Side-chain replacements in a minibinder against an actinomycete heme-binding protein

The starting design was a helical minibinder of 79 residues that laid its second and third helices against a heme-binding protein from Actinomycetes. All structures and outcomes described here were computed rather than measured, and real binding may differ.

Target sequence: MLETALALAAAAHKTATELDISVVVSVVDTHGNSVLLHRMDGAPLHSLDIAFRKAYTAASFDVDTESLTDLVQPGQALYGLAVNSGGKLIAFGGGAPVELAAGVKVGLGISGGTTAQDIQVLKAAITSYQQTAGSLAPEIGT

Starting binder sequence: SAEYRRRMAAAAEFIAFLDRLAPRFSEVELRILKAAVRLAAESGVLDPETRNIMVSIFYFNVGDEDDRRRFERHLEDLV

Predicted starting complex, target first:
């Protein structure tokens, strides 16, 4: 698990450097335990918490955090979530589940740029892992 | 352990129940519900925050009282 988390973080740092941003990378297991928390020099202090919450949300609920944005809107099922949840969940992009070997899953969270940049770093890290793991079509949510 | 196997069996039944109601949920909502069931079965704990999320999604989408009672029974059996 840690070796894979280090590979994900390395790929994320590379893409963040290419975008000229500094990010925090968080990897969380499906029990809610932090596997890795890396802060690039210059990454905002608040990104430590946000990256963890993105990874935690993705690991806990097996969804991209971007997909939660609609559910927290007025008239949707989770509209009261931020008030009722104690603030652990994030409902905007930058978190995703990553399926590792043997069906093991983790949550990956990126925070430090704009939401679009955080998503770009996230997707690049997942793509890099998928290419090096020898699996080109990972099962997502099935 | 026997308790772990019991929780995993209860989770499988709960997931089958949710799958029978799949048209009532969005894909994302159904993934959240199933992930929450697996999380509780693995850990042996259904924390209040996770329970509130599951109840919010289920009751928002499902009004039938028999289905709501089944949902509550599944929650009780899970942990």
């Amino acid at each position: 698990m840690l070796e894979t988390a280090l590979a994900l973080a390395a790929a994320a740092h590379k893409t963040a450097t290419e975008l000229d941003i500094s990010v925090v990378v968080s990897v969380v297991d499906t029990h809610g335990n932090s596997v890795l928390l890396h802060r690039m020099d210059g990454a905002p202090l608040h990104s430590l918490d946000i990256a963890f919450r993105k990874a935690y949300t993705a690991a806990s609920f097996d969804v991209d955090t971007e997909s939660l944005t609609d559910l927290v809107q007025p008239g949707q099922a989770l509209y009261g979530l931020a008030v009722n949840s104690g603030g652990k969940l994030i409902a905007f992009g930058g978190g995703a589940p990553v399926e590792l070997a043997a069906g093991v899953k983790v949550g990956l969270g990126i925070s430090g740029g704009t939401t679009a940049q955080d998503i770009q770093v996230l997707k690049a890290a997942i793509t890099s892992y998928q290419q090096t793991a020898g699996s080109l079509a990972p099962e997502i949510g099935t | 352990s026997a308790e772990y196997r019991r929780r995993m069996a209860a989770a499988a039944e709960f997931i089958a129940f949710l799958d029978r109601l799949a048209p009532r949920f969005s894909e994302v909502e159904l993934r959240i519900l199933k992930a929450a069931v697996r999380l509780a079965a693995e850990s042996g704990v259904l924390d209040p925050e996770t329970r509130n999320i599951m109840v919010s999604i289920f009751y928002f989408n499902v009004g039938d009282e028999d289905d709501r009672r089944r949902f509550e029974r599944h929650l009780e059996d899970l942990v």

Along helix 2, the binder's I32 rested on target F61 and V63, and its A35 also met F61. Binder V28 and E29 lay against target S67 and L71, respectively, while binder R31 paired with target D62. From helix 3, I53 reached target F61, L78, L81 and L89, I57 touched target L78, and E49 and F60 met target loops on either side. Each mutant was made from, and compared with, the best design up to that point, called the parent.

The first mutant was R31Q/E49R/F60L. In the parent, R31 formed a salt bridge with target D62 and a hydrogen bond to its backbone, E49 hydrogen-bonded to target S85, and F60 covered target G75, Q76 and A77. Predicted binding was greatly reduced, and the mutant could not be placed reliably on the target. Loss of the salt bridge was a plausible cause, but the three replacements could not be judged separately.

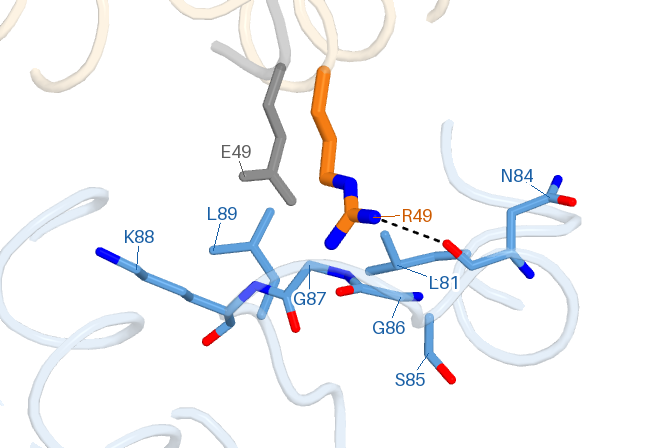
E49R near target S85, G87 and K88, with the old side chain in gray, the new one in orange and target residues in blue. Each close-up shows one of several predicted models, with close polar atoms joined by dashes; only those that persist from model to model count as bonds in the text.

A10S altered a helix 1 alanine that had no lasting contact with the target. Predicted binding was essentially unchanged, and the parent was kept. The serine also stayed clear of the target, so its hydroxyl presumably had nothing to add.

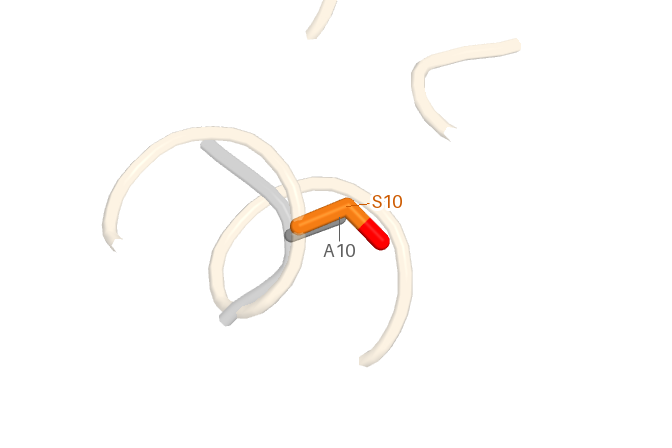
A10S, with no target residue near enough to be drawn.

A35S added a hydroxyl to the helix 2 alanine that lay against target F61. This replacement was predicted to boost binding, and the mutant became the parent. The serine preserved the contact with F61 and formed a hydrogen bond to the backbone of target S60. It probably helped by satisfying a main-chain polar group while taking up little extra room.

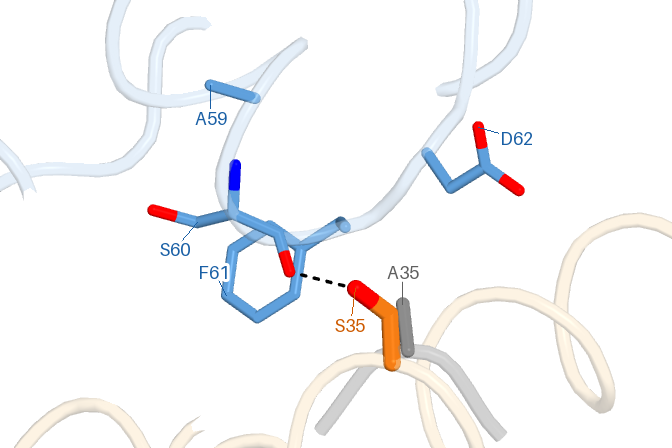
A35S beside target A59, S60, F61 and D62.

In L39K/P48S/E72R, only the leucine had been in steady contact, resting on target T30 and S60. The result was a large predicted loss, with no dependable bound arrangement. Lysine may have put a charge where a nonpolar side chain had been sheltered, although removing the proline at the start of helix 3 or reversing a charge in helix 4 could also have mattered.

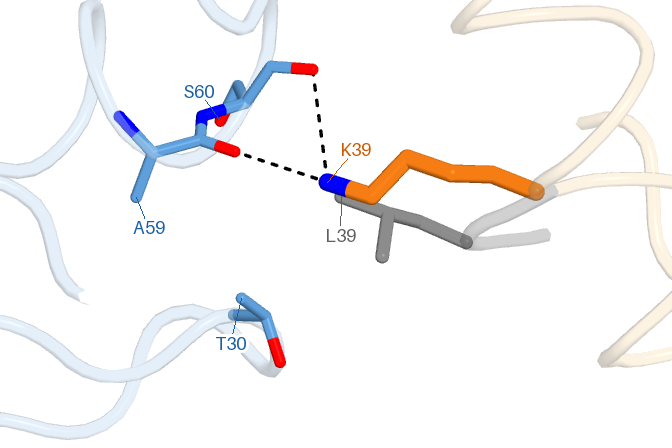
L39K beside target T30, A59 and S60.

F60D exchanged the aromatic ring lying across target G75, Q76 and A77 for a short acidic side chain. Predicted binding was reduced. The aspartate reached only A77, suggesting that this loop was better served by a side chain broad enough to cover it than by a small, strongly hydrated one.

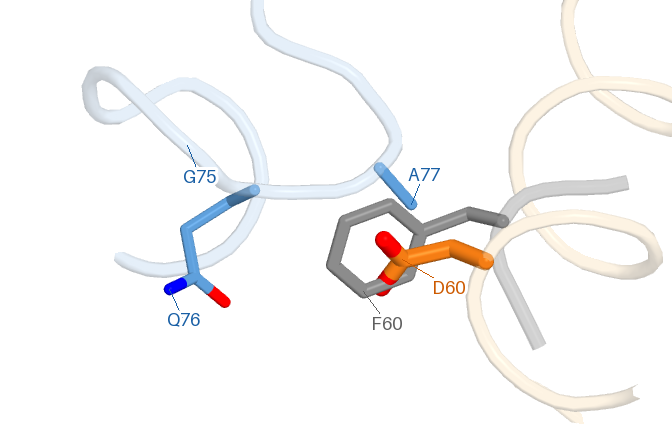
F60D against target G75, Q76 and A77.

E42L/E49Y/N52I made three polar positions more hydrophobic. Binder E42 had grazed target H31, N52 had grazed target L81, and E49 had hydrogen-bonded to target S85 while touching G87 and K88. The combination was expected to reduce affinity. Its placement was too uncertain to reveal new contacts, but the added nonpolar surface apparently did not make up for what was removed.

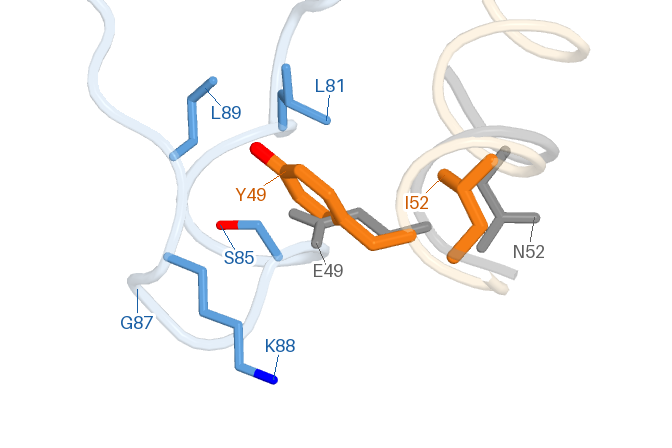
E49Y and N52I near target L81, S85, G87, K88 and L89.

I32Y/S35L/D47E enlarged two central residues and lengthened a loop aspartate that had no regular partner on the target. I32 had nestled among target F61, V63 and L68, and S35 had touched target F61 and bonded to the backbone of S60. Predicted binding fell sharply, and no convincing complex emerged. Two larger side chains may have crowded F61, and leucine could not supply the serine's hydrogen bond.

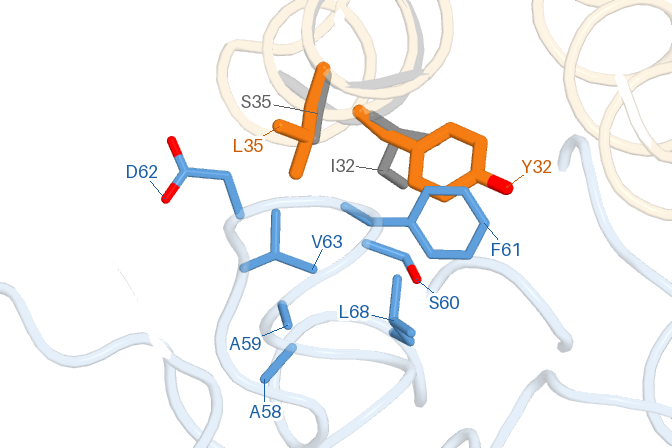
I32Y and S35L, with the mutant laid onto the parent's pose, among target S60, F61, D62, V63 and L68.

S35Y changed only that serine, with its hydrogen bond to target S60 and its contact with F61. The replacement was predicted to diminish binding. Tyrosine lay against target S60, F61 and D62, but the hydrogen bond disappeared, and binder L39 lost its contact with S60. The ring probably held its hydroxyl too far out to reach the backbone and disturbed the neighboring packing.

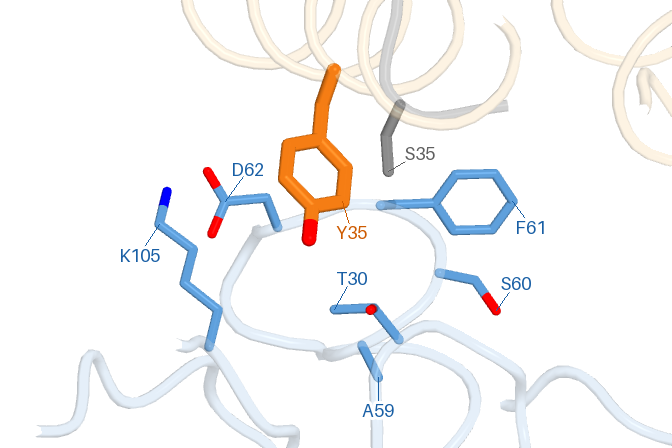
S35Y among target T30, A59, S60, F61, D62 and K105.

S35Q put a longer, flexible polar side chain in place of the same backbone-bonded serine. Predicted binding stayed about level, so serine was retained. Glutamine hydrogen-bonded to the backbone of target A59 instead and touched F61 and D62. Taken with the alanine and tyrosine results, this suggested that a bond to the target's main chain mattered more here than the amount of surface covered.

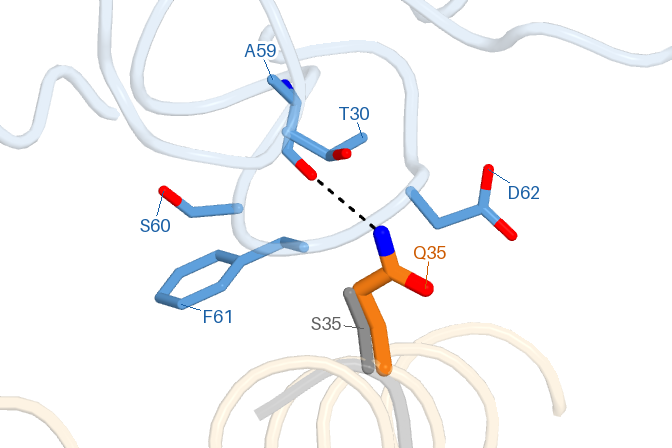
S35Q beside target A59, S60, F61 and D62.

S56Y placed a ring on helix 3, where serine had just brushed target A77, L78 and L81. A predicted loss followed. The tyrosine made only glancing contact with A77, while elsewhere binder V28 gained a contact with target L71. These changes did not clearly explain the loss, though the larger residue evidently found no pocket to fill.

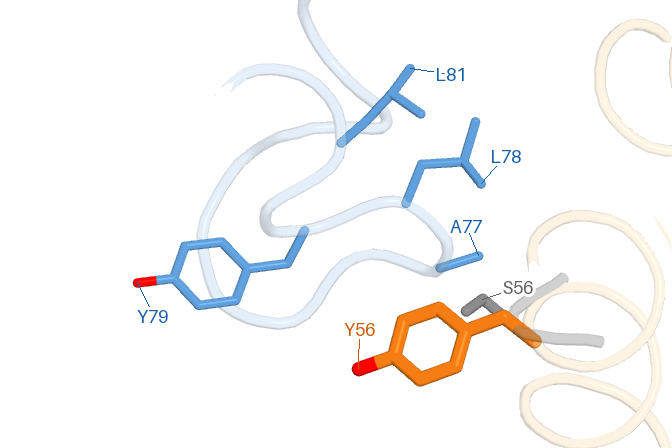
S56Y near target A77, L78, Y79 and L81.

A36L extended a helix 2 alanine that had scarcely reached target S60. Predicted binding was improved, and this mutant, which also carried A35S, became the parent. The leucine settled against target F61, joining binder I32 and S35 around that ring. Burying more of the aromatic surface was the likely benefit.

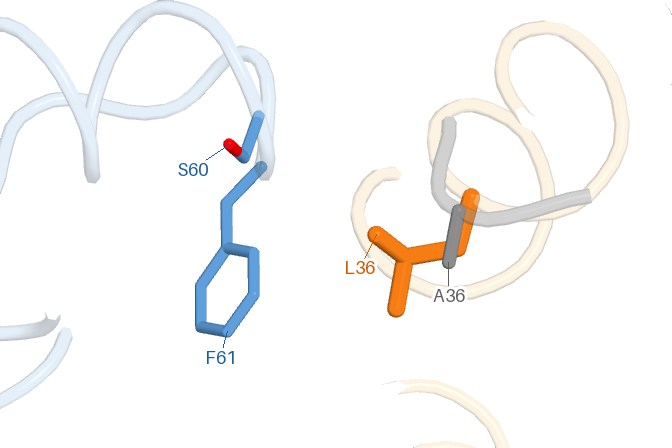
A36L beside target S60 and F61.

F58V shrank a helix 3 residue that did not consistently touch the target. It made no appreciable difference to predicted binding and was not adopted at this step. Valine likewise remained outside the interface.

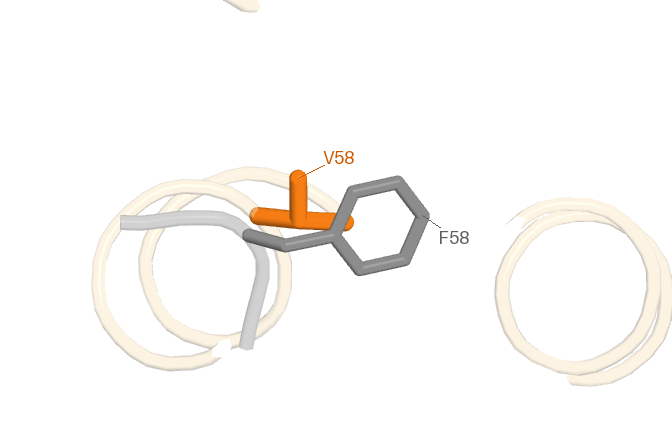
F58V, with no target residue within drawing range.

R24K swapped one basic residue for another in helix 1, at a position without a stable target contact. Expected affinity was about the same, and the parent stood. Lysine preserved the charge and found no partner on the target, which probably accounted for the neutral result.

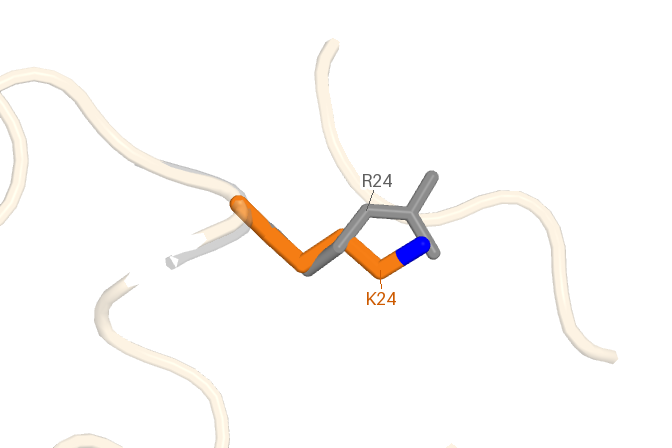
R24K, with no target residue close enough to appear.

L36Y replaced the leucine resting on target F61 with an aromatic residue. Predicted binding was severely reduced, and the binder no longer had a well-defined position. Because this was a single replacement, it pointed to a limit at position 36: alanine seemed too short and leucine well matched, whereas tyrosine was probably too bulky, rigid or polar for the space.

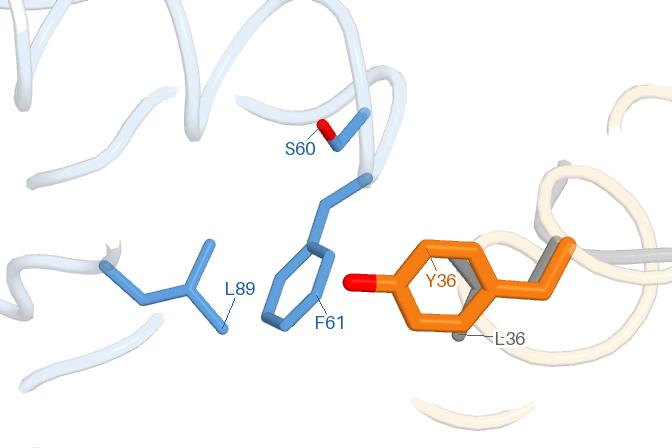
L36Y near target S60, F61 and L89.

F58V/F60H/E76R combined replacements at two positions outside the interface with a change to the ring covering target G75, Q76 and A77. Together they were expected to enhance affinity, and all three passed into the new parent. Histidine lay on Q76 and A77, while binder V58 and R76 made no persistent target contact. Unlike aspartate, histidine offered the loop a flat ring, and its polarity may have suited that site. The contacts did not explain the gain, however. F58V had been neutral alone, and the effects of F60H and E76R were never separated.

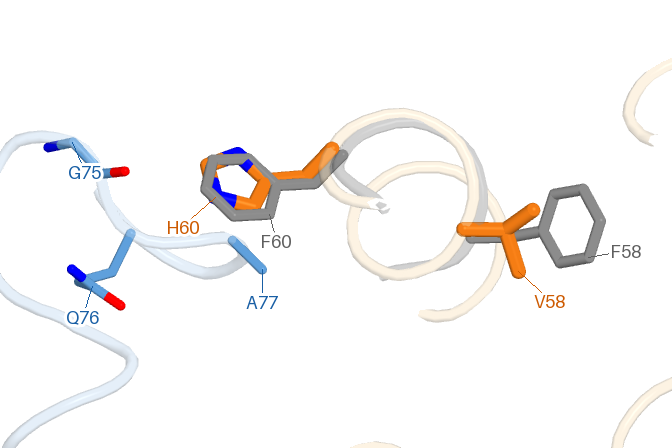
F60H and F58V, shown with target G75, Q76 and A77.

V28Q/S56F/H60M altered both contact helices. V28 had fitted against target V63, S67 and L71, S56 had skimmed target A77, and H60 had covered target Q76 and A77. The predicted loss was large, and no trustworthy contacts could be assigned. A polar amide in a mostly nonpolar patch, a ring at position 56 (where tyrosine had already been unfavorable) and removal of the ring at position 60 were all possible causes.

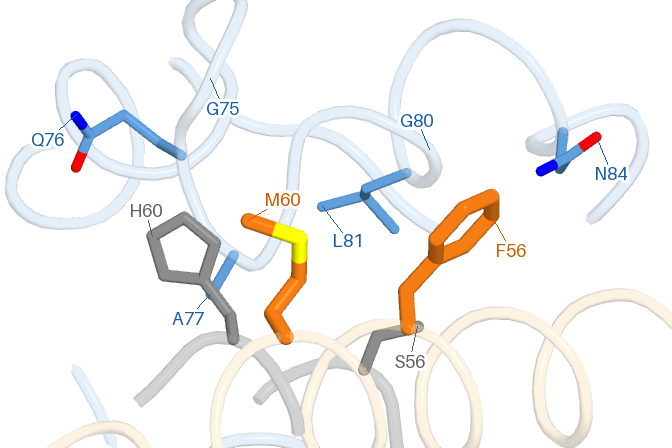
H60M and S56F near target G75, Q76, A77, G80, L81 and N84.

V28A/L36P/L39P changed three nonpolar residues of helix 2. V28 had touched target V63, S67 and L71, L36 had met target F61, and L39 had rested on target T30 and S60. The mutant was predicted to diminish binding greatly, and its position on the target was unresolved. Proline lacks the amide hydrogen needed for helical hydrogen bonding, so the replacements probably distorted the helix as well as stripping away packing surface.

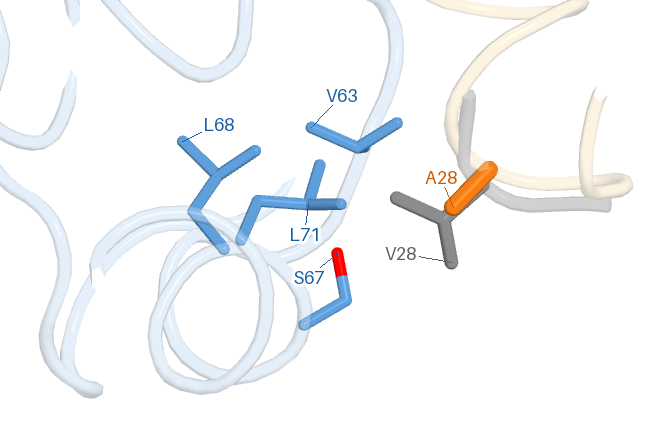
V28A beside target V63, S67, L68 and L71.

The best design overall was therefore A35S/A36L/F58V/F60H/E76R. Its predicted binding was greatly improved over that of the starting design, and its interface was modelled with confidence.

Final binder sequence: SAEYRRRMAAAAEFIAFLDRLAPRFSEVELRILKSLVRLAAESGVLDPETRNIMVSIVYHNVGDEDDRRRFERHLRDLV

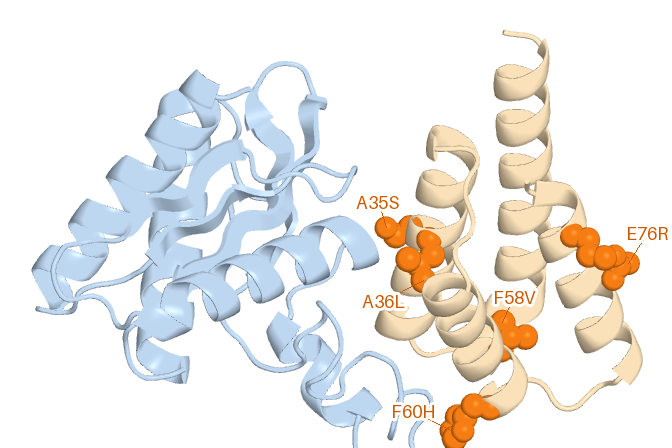
The whole final complex, with the target in pale blue, the binder in pale orange and side chains that differ from the start as orange spheres.

The predictions favored a binder that surrounded target F61 with aliphatic side chains, supplied by I32, L36 and I53. Further nonpolar contacts extended this core: binder V28 on target V63, S67 and L71, binder L39 on target T30 and S60, and binder I57 on target L78. Binder E29 also leaned on target L71. Position 35 did best with a polar residue able to hydrogen-bond to the target backbone, either serine or glutamine. Binder R31 kept its salt bridge and backbone hydrogen bond with target D62, despite the like charge of target K105 nearby, and the favored designs had a flat ring, phenylalanine or histidine, at position 60 over target Q76 and A77.

The predictions argued against tyrosine at binder positions 35, 36 and 56 and against aspartate at position 60. Less directly, since the evidence came from combined replacements, they also discouraged prolines in helix 2, polar or charged substitutes for its nonpolar contact residues, and removal of R31.